# Nanobody mutations against a DUF86 domain-containing protein

Target, a DUF86 domain-containing protein from Gammaproteobacteria: MPDSYYLSAIRLNAKTYQSELNELHDILAQRNLSTFEYRAAERALQVSIETAIGVAKHWAKSLSGMSPSEAYQAFEVISQHQHLNLEQLTNWRKVIGLRNALVHDYLNIDPNIVRSIIAQNYYQQIFDFITQGTRALESV

Starting binder, a nanobody (VHH): QLQLVESGGGLVQAGGSLRLSCTASGSLRLQGWFRQGPGKEREFVAVIYLLFGATYYVDSVKGRFTISRDNAKNTLYLQMNSLKSEDTAVYYCAAVLRGLLPDDYWGKGTRVTVSS

Predicted complex (target, then binder):
């Protein structure tokens, strides 16, 4: 079980990244992102997804007794325990794929994909999950 | 009008340290460092998200460089330790103001040369 310091750090970092992505969402209704804004957006998404994966692994361990080695497996365990529906689970496969593209510069992620994720609020599912998972871990 | 003033660059031996600083006024949302090595494109190095002070570093500098900010002095710092020859570059301070203005603000840069 992760300690309260870990959960507090997760929540603070998530709050920062969600606030930045929310501001970029509002900006994209008015203009495109600057060079610095875009690089900061990529990092905010990457770190937020990595945070969600970490939370998912802790949560899956609390549910099944074993820590999954693969990111997607953690979400499968959580879905098997009725905390994610099948649509949410399918979406997490795509979100993990996005993290892999963001981490590996040679994959040359299309900037319009990143902009679309922000403009259409698709990133909110990451933070909804972090909130759900940290609350579940706090109550164990 | 936002002006960014860098300082702290210079010549240093490999394994050494330098601390860069950047003074900027205004209501900032993001502040950070980019660098441009000889014959290379300008690359992102580190950012601080000013709402709660979260930071990020590219992998090549993680554990060696520390970004920090003194909000009272409106000064951004980059502490660079364990410097390598591949850290040789012109280092640029960058900032984004709060609001809808489209432009990044850039300093003129400060040169860091790491000798082997």
């Amino acid at each position: 079980m992760p300690d309260s310091y870990y959960l507090s750090a997760i929540r603070l970092n998530a709050k920062t990244y969600q606030s930045e992505l929310n501001e970029l969402h509002d900006i994209l209704a008015q203009r495109n992102l600057s060079t610095f804004e875009y690089r900061a957006a990529e990092r905010a998404l990457q770190v937020s997804i990595e945070t969600a994966i970490g939370v998912a692994k802790h949560w899956a361990k609390s549910l099944s007794g074993m820590s999954p080695s693969e990111a997607y497996q953690a979400f499968e365990v959580i879905s098997q325990h009725q905390h994610l529906n099948l649509e949410q689970l399918t979406n997490w496969r795509k979100v993990i794929g996005l993290r892999n593209a963001l981490v590996h510069d040679y994959l040359n992620i299309d900037p319009n994909i990143v902009r679309s994720i922000i403009a259409q609020n698709y990133y909110q599912q990451i933070f909804d999950f972090i909130t759900q998972g940290t609350r579940a871990l706090e109550s164990v | 009008q936002l002006q960014l003033v860098e300082s702290g660059g210079g010549l240093v031996q490999a394994g050494g340290s330098l601390r860069l600083s950047c003074t900027a006024s205004g209501s900032l949302r993001l502040q950070g460092w980019f660098r441009q090595g000889p014959g290379k494109e300008r690359e992102f190095v580190a950012v601080i998200y000013l709402l709660f002070g979260a930071t990020y570093y590219v992998d090549s500098v993680k554990g060696r460089f520390t970004i920090s900010r003194d909000n009272a002095k409106n000064t951004l710092y980059l502490q660079m330790n364990s410097l390598k020859s591949e850290d040789t570059a012109v280092y640029y301070c960058a900032a984004v103001l709060r609001g809808l203005l489209p432009d990044d603000y850039w300093g003129k840069g400060t040169r860091v040369t790491v000798s082997s």

The site is mostly helical. On the target, Phe36 and Ala40 offer a nonpolar patch, Glu20, Glu23 and Glu37 supply negative charge, and a loop carries Arg31 and Ser34. Numbering runs sequentially along each chain and follows no antibody scheme.

All structures and outcomes here are computed, not measured. Each trial mutates the reference, meaning the best design so far, and is compared with it.

## Trial 1: p.Ala95Tyr

Binder Ala95, at the base of the CDR3 loop, only grazes target Phe36. What happens with tyrosine in its place?

The variant ranks far lower, and the starting design remains the reference. No reliable complex is predicted, so there are no new contacts to read. The ring probably needs more room than this position offers.

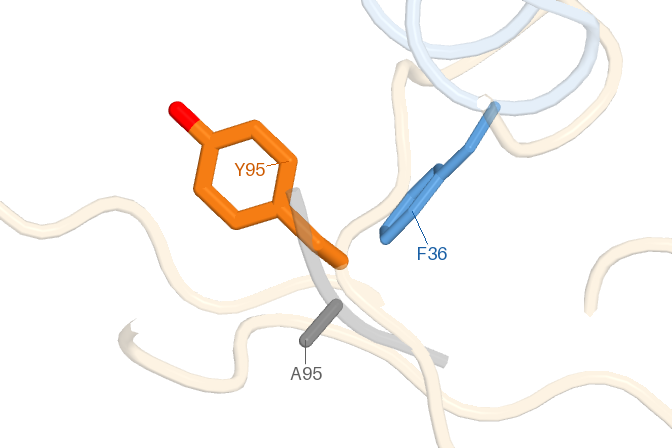
The p.Ala95Tyr variant is laid onto the reference pose near target Phe36, with the old side chain gray, the new one orange and the target blue. Only one of the repeated predictions is pictured each time, with dashes for its possible hydrogen bonds; the text goes by what most predictions agree on, which may be fewer bonds.

## Trial 2: p.Leu51Arg

In CDR2, binder Leu51 makes marginal contact with target Ser19. How does a positively charged arginine compare?

It ranks far higher and becomes the reference. Arg51 only just reaches target Glu23. Elsewhere, binder Tyr56 gains packing against target Tyr17, while binder Tyr49 loses its hydrogen bond to the backbone of target Ala40. Attraction to the nearby glutamates is a plausible reason, though so faint a contact does not explain the size of the gain.

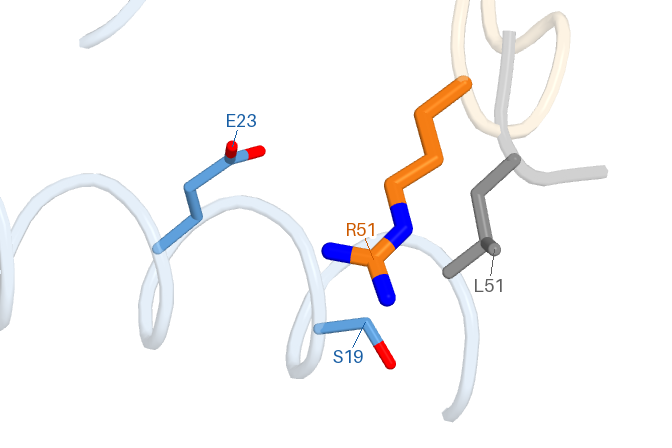
The p.Leu51Arg mutation is shown with target Ser19 and Glu23.

## Trial 3: p.Asp104Phe

Binder Asp104, late in CDR3, hydrogen-bonds to target Ser34 and the backbone of Thr35 and Phe36, and also rests against Phe36. What does phenylalanine do here?

This design ranks far lower and is set aside, with no dependable placement on the target. A carboxylate suits the exposed backbone NH groups at the start of a helix. Phenylalanine cannot make those hydrogen bonds, which likely outweighs any aromatic packing it could add.

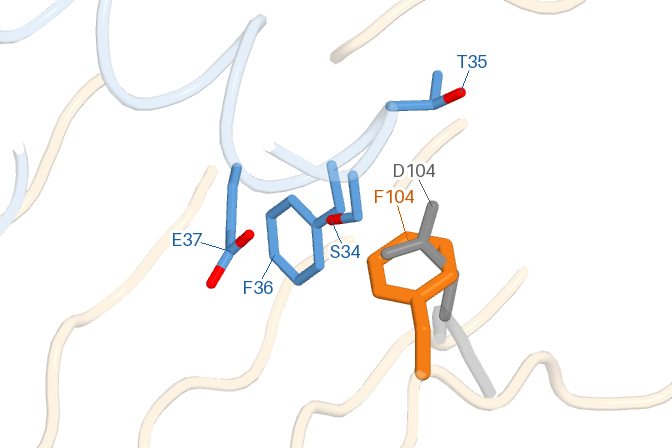
The p.Asp104Phe variant is overlaid on the reference pose beside target Ser34, Thr35, Phe36 and Glu37.

## Trial 4: p.Pro102Gln

Binder Pro102 in CDR3 lies against target Arg31. What follows from exchanging its rigid ring for glutamine?

The ranking is about the same, so proline stays. Gln102 still meets target Arg31. Among other shifts, binder Arg29 gains a salt bridge to target Glu20, and binder Phe44 loses contact with target Arg39. The gains and losses may cancel, and proline's rigidity seems dispensable.

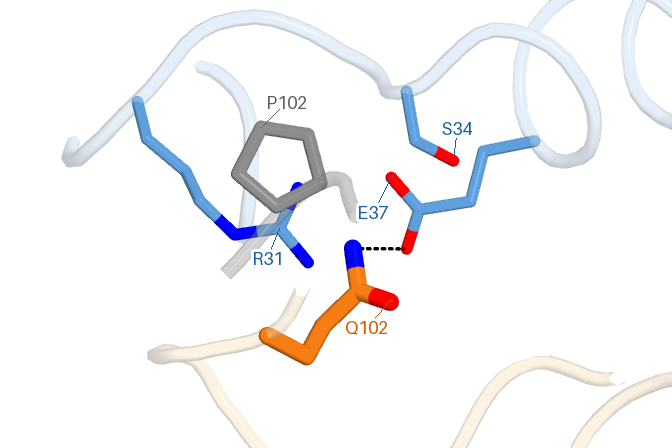
The p.Pro102Gln mutation appears with target Arg31, Ser34 and Glu37, with the old binder laid onto the new pose.

## Trial 5: p.Leu30Lys

Binder Leu30 in CDR1 sits against target Phe36 and Glu37. How does lysine fare beside this aromatic and acidic pair?

Lysine ranks far lower, and the reference is unchanged. The prediction settles on no convincing complex. Despite the neighboring glutamate, the likely problem is the cost of stripping water from a charged group next to a nonpolar ring.

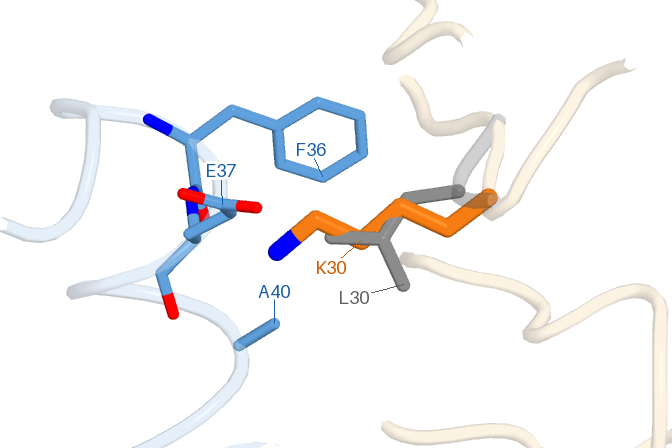
The p.Leu30Lys variant is placed on the reference pose near target Phe36, Glu37 and Ala40.

## Trial 6: p.Leu30Met

What if binder Leu30, with the same contacts to target Phe36 and Glu37, becomes methionine?

The two designs rank about level, and leucine is retained. Met30 preserves those contacts, and binder Phe44 now also touches target Phe36. Together with the lysine result, this suggests that nonpolar character matters more here than exact shape.

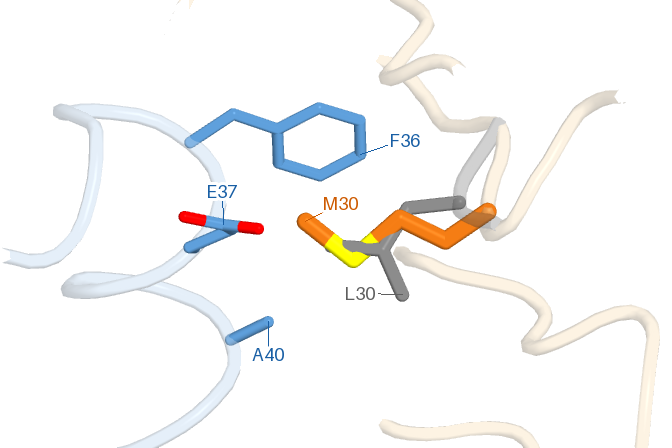
Target Phe36, Glu37 and Ala40 are drawn around p.Leu30Met.

## Trial 7: p.Leu100Trp

Binder Leu100 in CDR3 leans on target Gln30, and its backbone hydrogen-bonds to target Arg31. What is the effect of tryptophan?

The mutation ranks lower and is not kept. Trp100 maintains the backbone bond but loses the contact with target Gln30. It apparently adds a large hydrophobic surface with nothing to cover it.

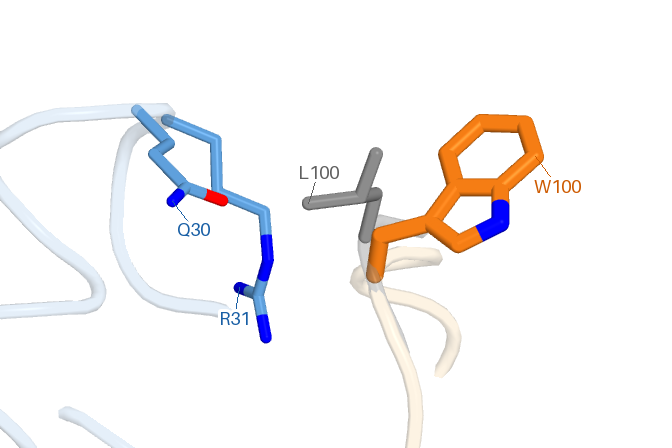
The p.Leu100Trp mutation is shown beside target Gln30 and Arg31.

## Trial 8: p.Asp104Val

Binder Asp104 touches target Phe36 and hydrogen-bonds along the stretch from Ser34 to Phe36. Where does valine, which is close to aspartate in size, rank?

It ranks far lower, yields no trustworthy pose and is dropped. Since a small nonpolar residue and a large one both fall so far, the missing carboxylate is a likelier cause than bulk.

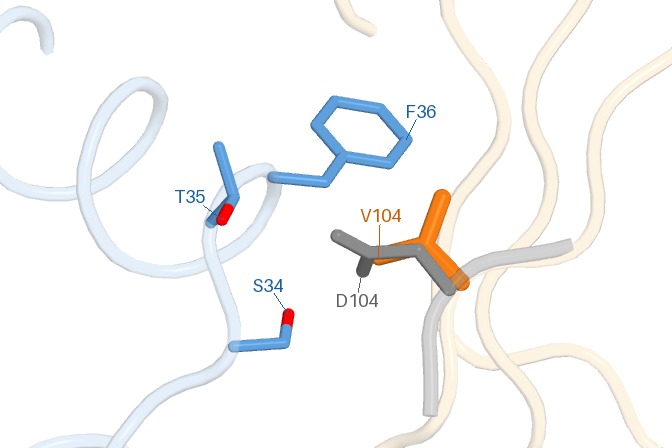
The p.Asp104Val variant is superimposed on the reference pose with target Ser34, Thr35 and Phe36.

## Trial 9: p.Leu100Ser

Binder Leu100 still contacts target Gln30 and bonds through its backbone to target Arg31. How does the design respond to serine?

Serine ranks higher, joining Arg51 in the new reference. Ser100 keeps the backbone bond and gives up the contact with target Gln30, just as tryptophan does, so contacts alone cannot separate the two outcomes. A small polar side chain may be better suited to a position left open to water.

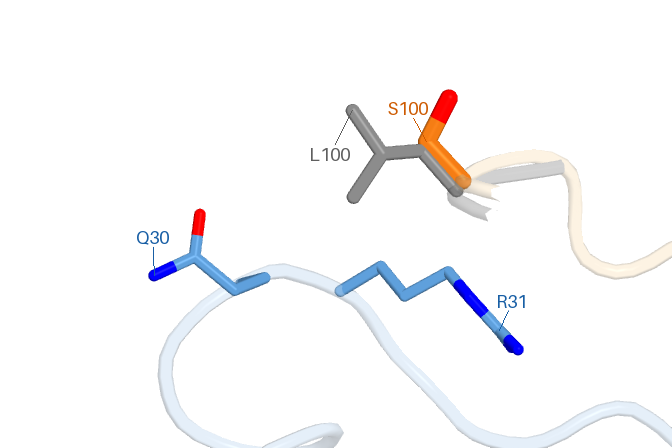
Target Gln30 and Arg31 accompany p.Leu100Ser in this close-up.

## Trial 10: p.Gly32Phe

Binder Gly32, on the strand after CDR1, is just within reach of target Phe36. What comes of giving it a phenylalanine side chain?

The result ranks far lower, so glycine remains. No credible binding arrangement emerges. Glycine probably leaves a hollow for the target's ring, and a ring on the binder would compete for that space.

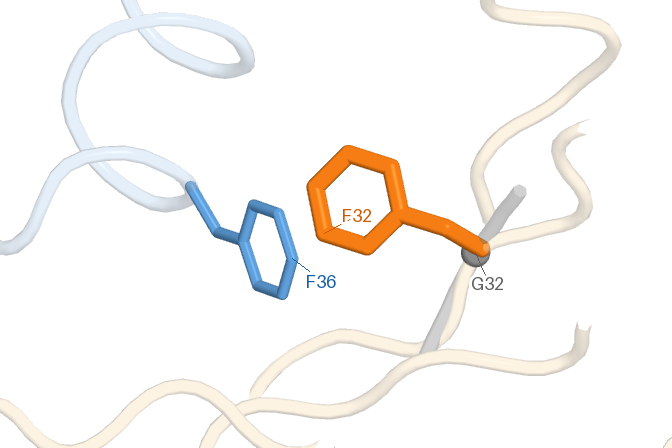
The p.Gly32Phe mutation is drawn with target Phe36.

## Trial 11: p.Tyr49Arg

Binder Tyr49 in CDR2 rests on target Glu20 and Ala40. How does arginine perform here?

The rank hardly moves, and the mutation is not adopted. Arg49 forms salt bridges with target Glu20 and Glu23 and a hydrogen bond with Ser19, but leaves Ala40. Binder Arg29 and Arg98 also gain salt bridges, while binder Arg51 loses one that it makes with target Glu23 in the current reference. The arginines may be competing for the same glutamates, with lost packing offsetting the rest.

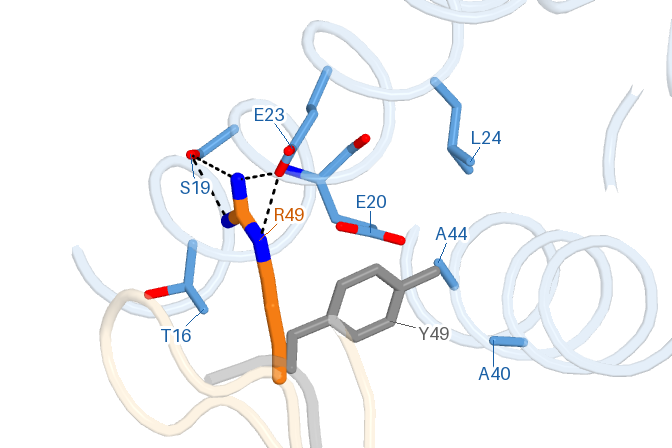
The p.Tyr49Arg mutation is shown among target residues including Ser19, Glu20, Glu23 and Ala40.

## Trial 12: p.Tyr49Phe

Phenylalanine keeps the ring of binder Tyr49, which contacts target Glu20 and Ala40, and removes its hydroxyl. What does that change?

The design ranks higher and takes over as the reference. Phe49 keeps the old contacts and adds target Leu24, and the backbone of binder Ala54 gains a hydrogen bond to target Glu20. In exchange, binder Arg51 loses its salt bridge to target Glu23, and binder Arg29 its packing against target Glu37. The shorter side chain plausibly settles more easily between the helices.

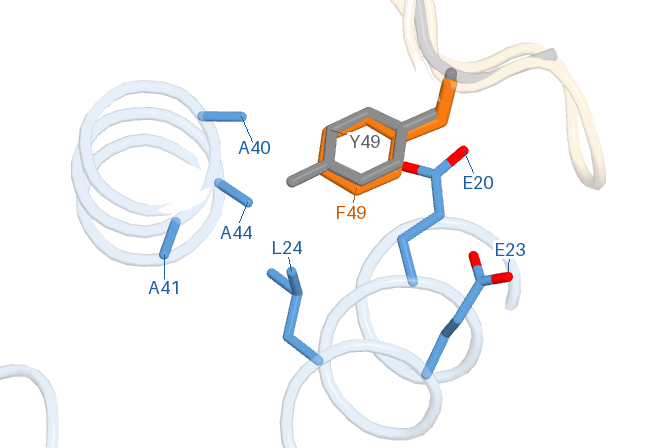
The p.Tyr49Phe close-up includes target Glu20, Glu23, Leu24 and Ala40.

## Trial 13: p.Phe52Ser

Binder Phe52 in CDR2 lies across target Ser19 and Glu20. What happens when it becomes serine?

There is little change in rank, and Phe52 is kept. Ser52 hydrogen-bonds to target Glu20, while binder Ala54 loses its bond to that residue and binder Pro102 parts from target Ser34. A polar contact seems able to stand in for the ring.

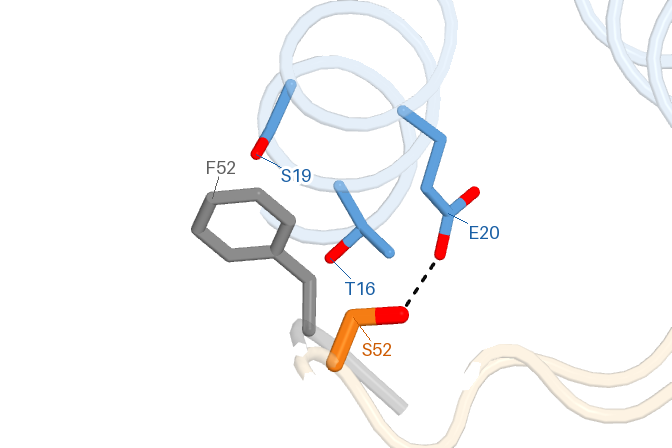
The p.Phe52Ser mutation appears beside target Thr16, Ser19 and Glu20.

## Trial 14: p.Leu101Thr

Binder Leu101 in CDR3 only brushes target Arg31. How does the smaller, more polar threonine compare?

It ranks alongside the reference, which stays in place. Thr101 is similarly peripheral, and binder Tyr56 picks up packing with target Glu20. The side chain at position 101 probably contributes little to the interface.

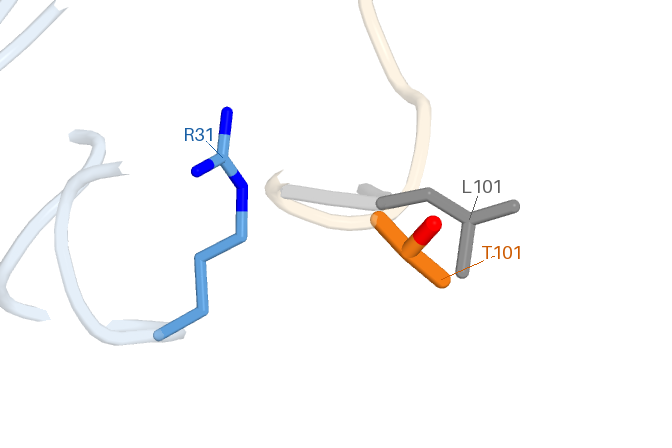
Target Arg31 is shown next to p.Leu101Thr.

## Trial 15: p.Val47Met

Binder Val47, on the strand leading into CDR2, meets target Phe36 and Ala40. What does the longer methionine bring?

The variant ranks lower, leaving valine in the reference. Met47 keeps those contacts and extends to target Arg43. Some packing is gained elsewhere, but binder Phe44 loses target Arg39, binder Ala54 its hydrogen bond to target Glu20, and binder Lys62 its salt bridge to target Glu50. Such scattered losses suggest that the extra length nudges the binder out of position.

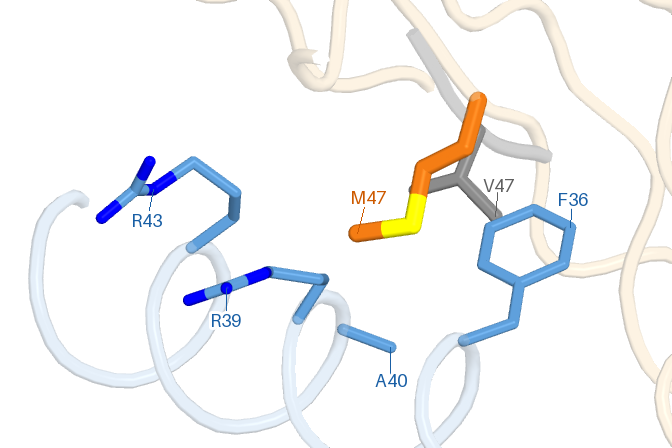
The p.Val47Met mutation is drawn with target Phe36, Arg39, Ala40 and Arg43.

## Trial 16: p.Ser100Thr

Binder Ser100 engages target Arg31 through a backbone hydrogen bond. Does threonine's extra methyl group matter?

The designs rank about equally, and serine is carried forward. Thr100 makes the same bond, consistent with a position that favors small polar residues over leucine or tryptophan.

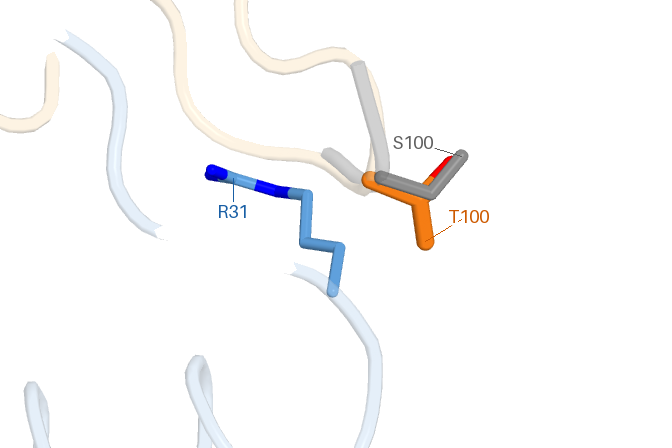
The p.Ser100Thr mutation is shown with target Arg31.

## Trial 17: p.Arg29His

Binder Arg29 in CDR1 forms salt bridges with target Glu23 and Glu37, touches target Ile27 and lies near the like-charged target Arg31. How does histidine fare?

Its rank is essentially unchanged, so arginine stays. His29 hydrogen-bonds to the same glutamates and packs against target Ile27 and Glu37. The backbone bond to target Arg31 passes from binder Ser100 to Gly99. Histidine is mostly neutral, so reduced repulsion may compensate for the lost salt bridges.

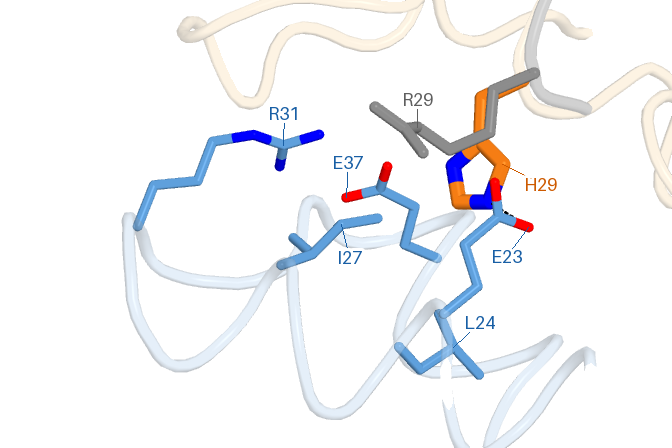
Target Glu23, Leu24, Ile27, Arg31 and Glu37 are drawn around p.Arg29His.

## Trial 18: p.Phe49Asn

Binder Phe49 sits against target Glu20, Leu24 and Ala40. What results from replacing the ring with asparagine?

Asparagine ranks about the same, and the reference keeps Phe49. Asn49 gives up target Leu24 and Ala40 but hydrogen-bonds to Glu20 and Glu23. Binder Arg51 regains its salt bridge to target Glu23 and binder Arg29 adds packing, while binder Ala54 loses its bond to target Glu20. Polar bonding and nonpolar packing appear to be comparable solutions here.

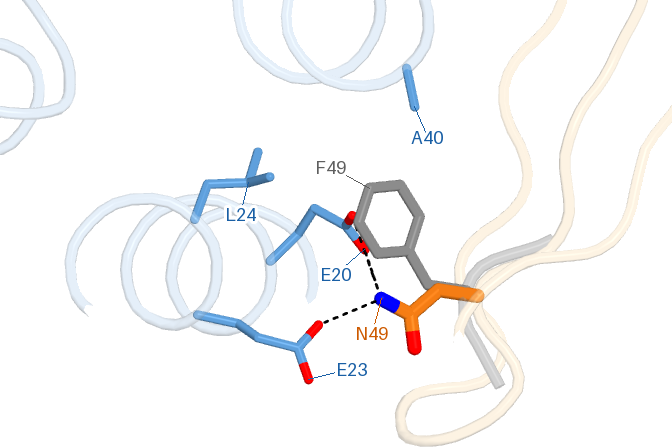
The p.Phe49Asn mutation appears with target Glu20, Glu23, Leu24 and Ala40.

## The final design and what the target favors

The best design overall carries p.Tyr49Phe/p.Leu51Arg/p.Leu100Ser. It ranks far higher than the start, and its interface is predicted with confidence.

Final sequence: QLQLVESGGGLVQAGGSLRLSCTASGSLRLQGWFRQGPGKEREFVAVIFLRFGATYYVDSVKGRFTISRDNAKNTLYLQMNSLKSEDTAVYYCAAVLRGSLPDDYWGKGTRVTVSS

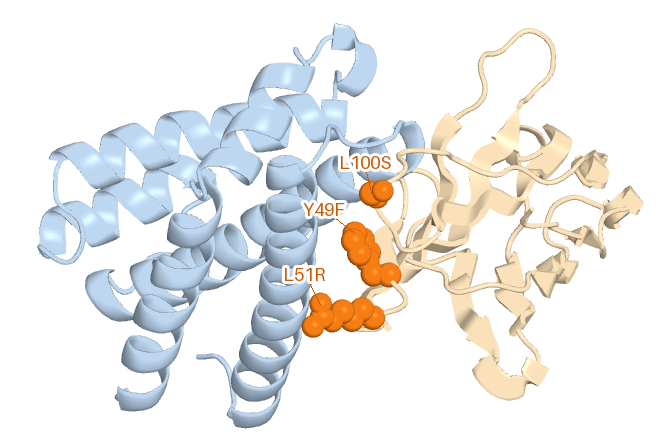
The whole final complex shows the target in pale blue and the binder in pale orange, with side chains that differ from the start as orange spheres.

The predictions favor a close nonpolar fit around target Phe36, supplied by binder Leu30, Phe34, Val47, Ala94 and Val96, with binder Asp104 hydrogen-bonding to the start of the same helix. Binder position 30 accepts leucine or methionine, position 47 prefers valine to methionine, and positions 32 and 95 appear to need very small residues. Binder Phe44 and Tyr56 extend the modelled interface toward target Arg43, though no trial tests them.

Near the target's glutamates, the predictions favor arginine over leucine at binder position 51. Position 49 does best with phenylalanine or asparagine, both shorter than tyrosine or arginine. Position 29 accepts arginine or histidine, and position 52 phenylalanine or serine. Beside target Arg31, binder position 100 favors a small polar residue, while 101 and 102 tolerate the polar replacements tried.

For predicted binding, the changes to avoid in the binder are aromatic bulk at 32, 95 or 100, lysine at 30, and a nonpolar residue in place of Asp104.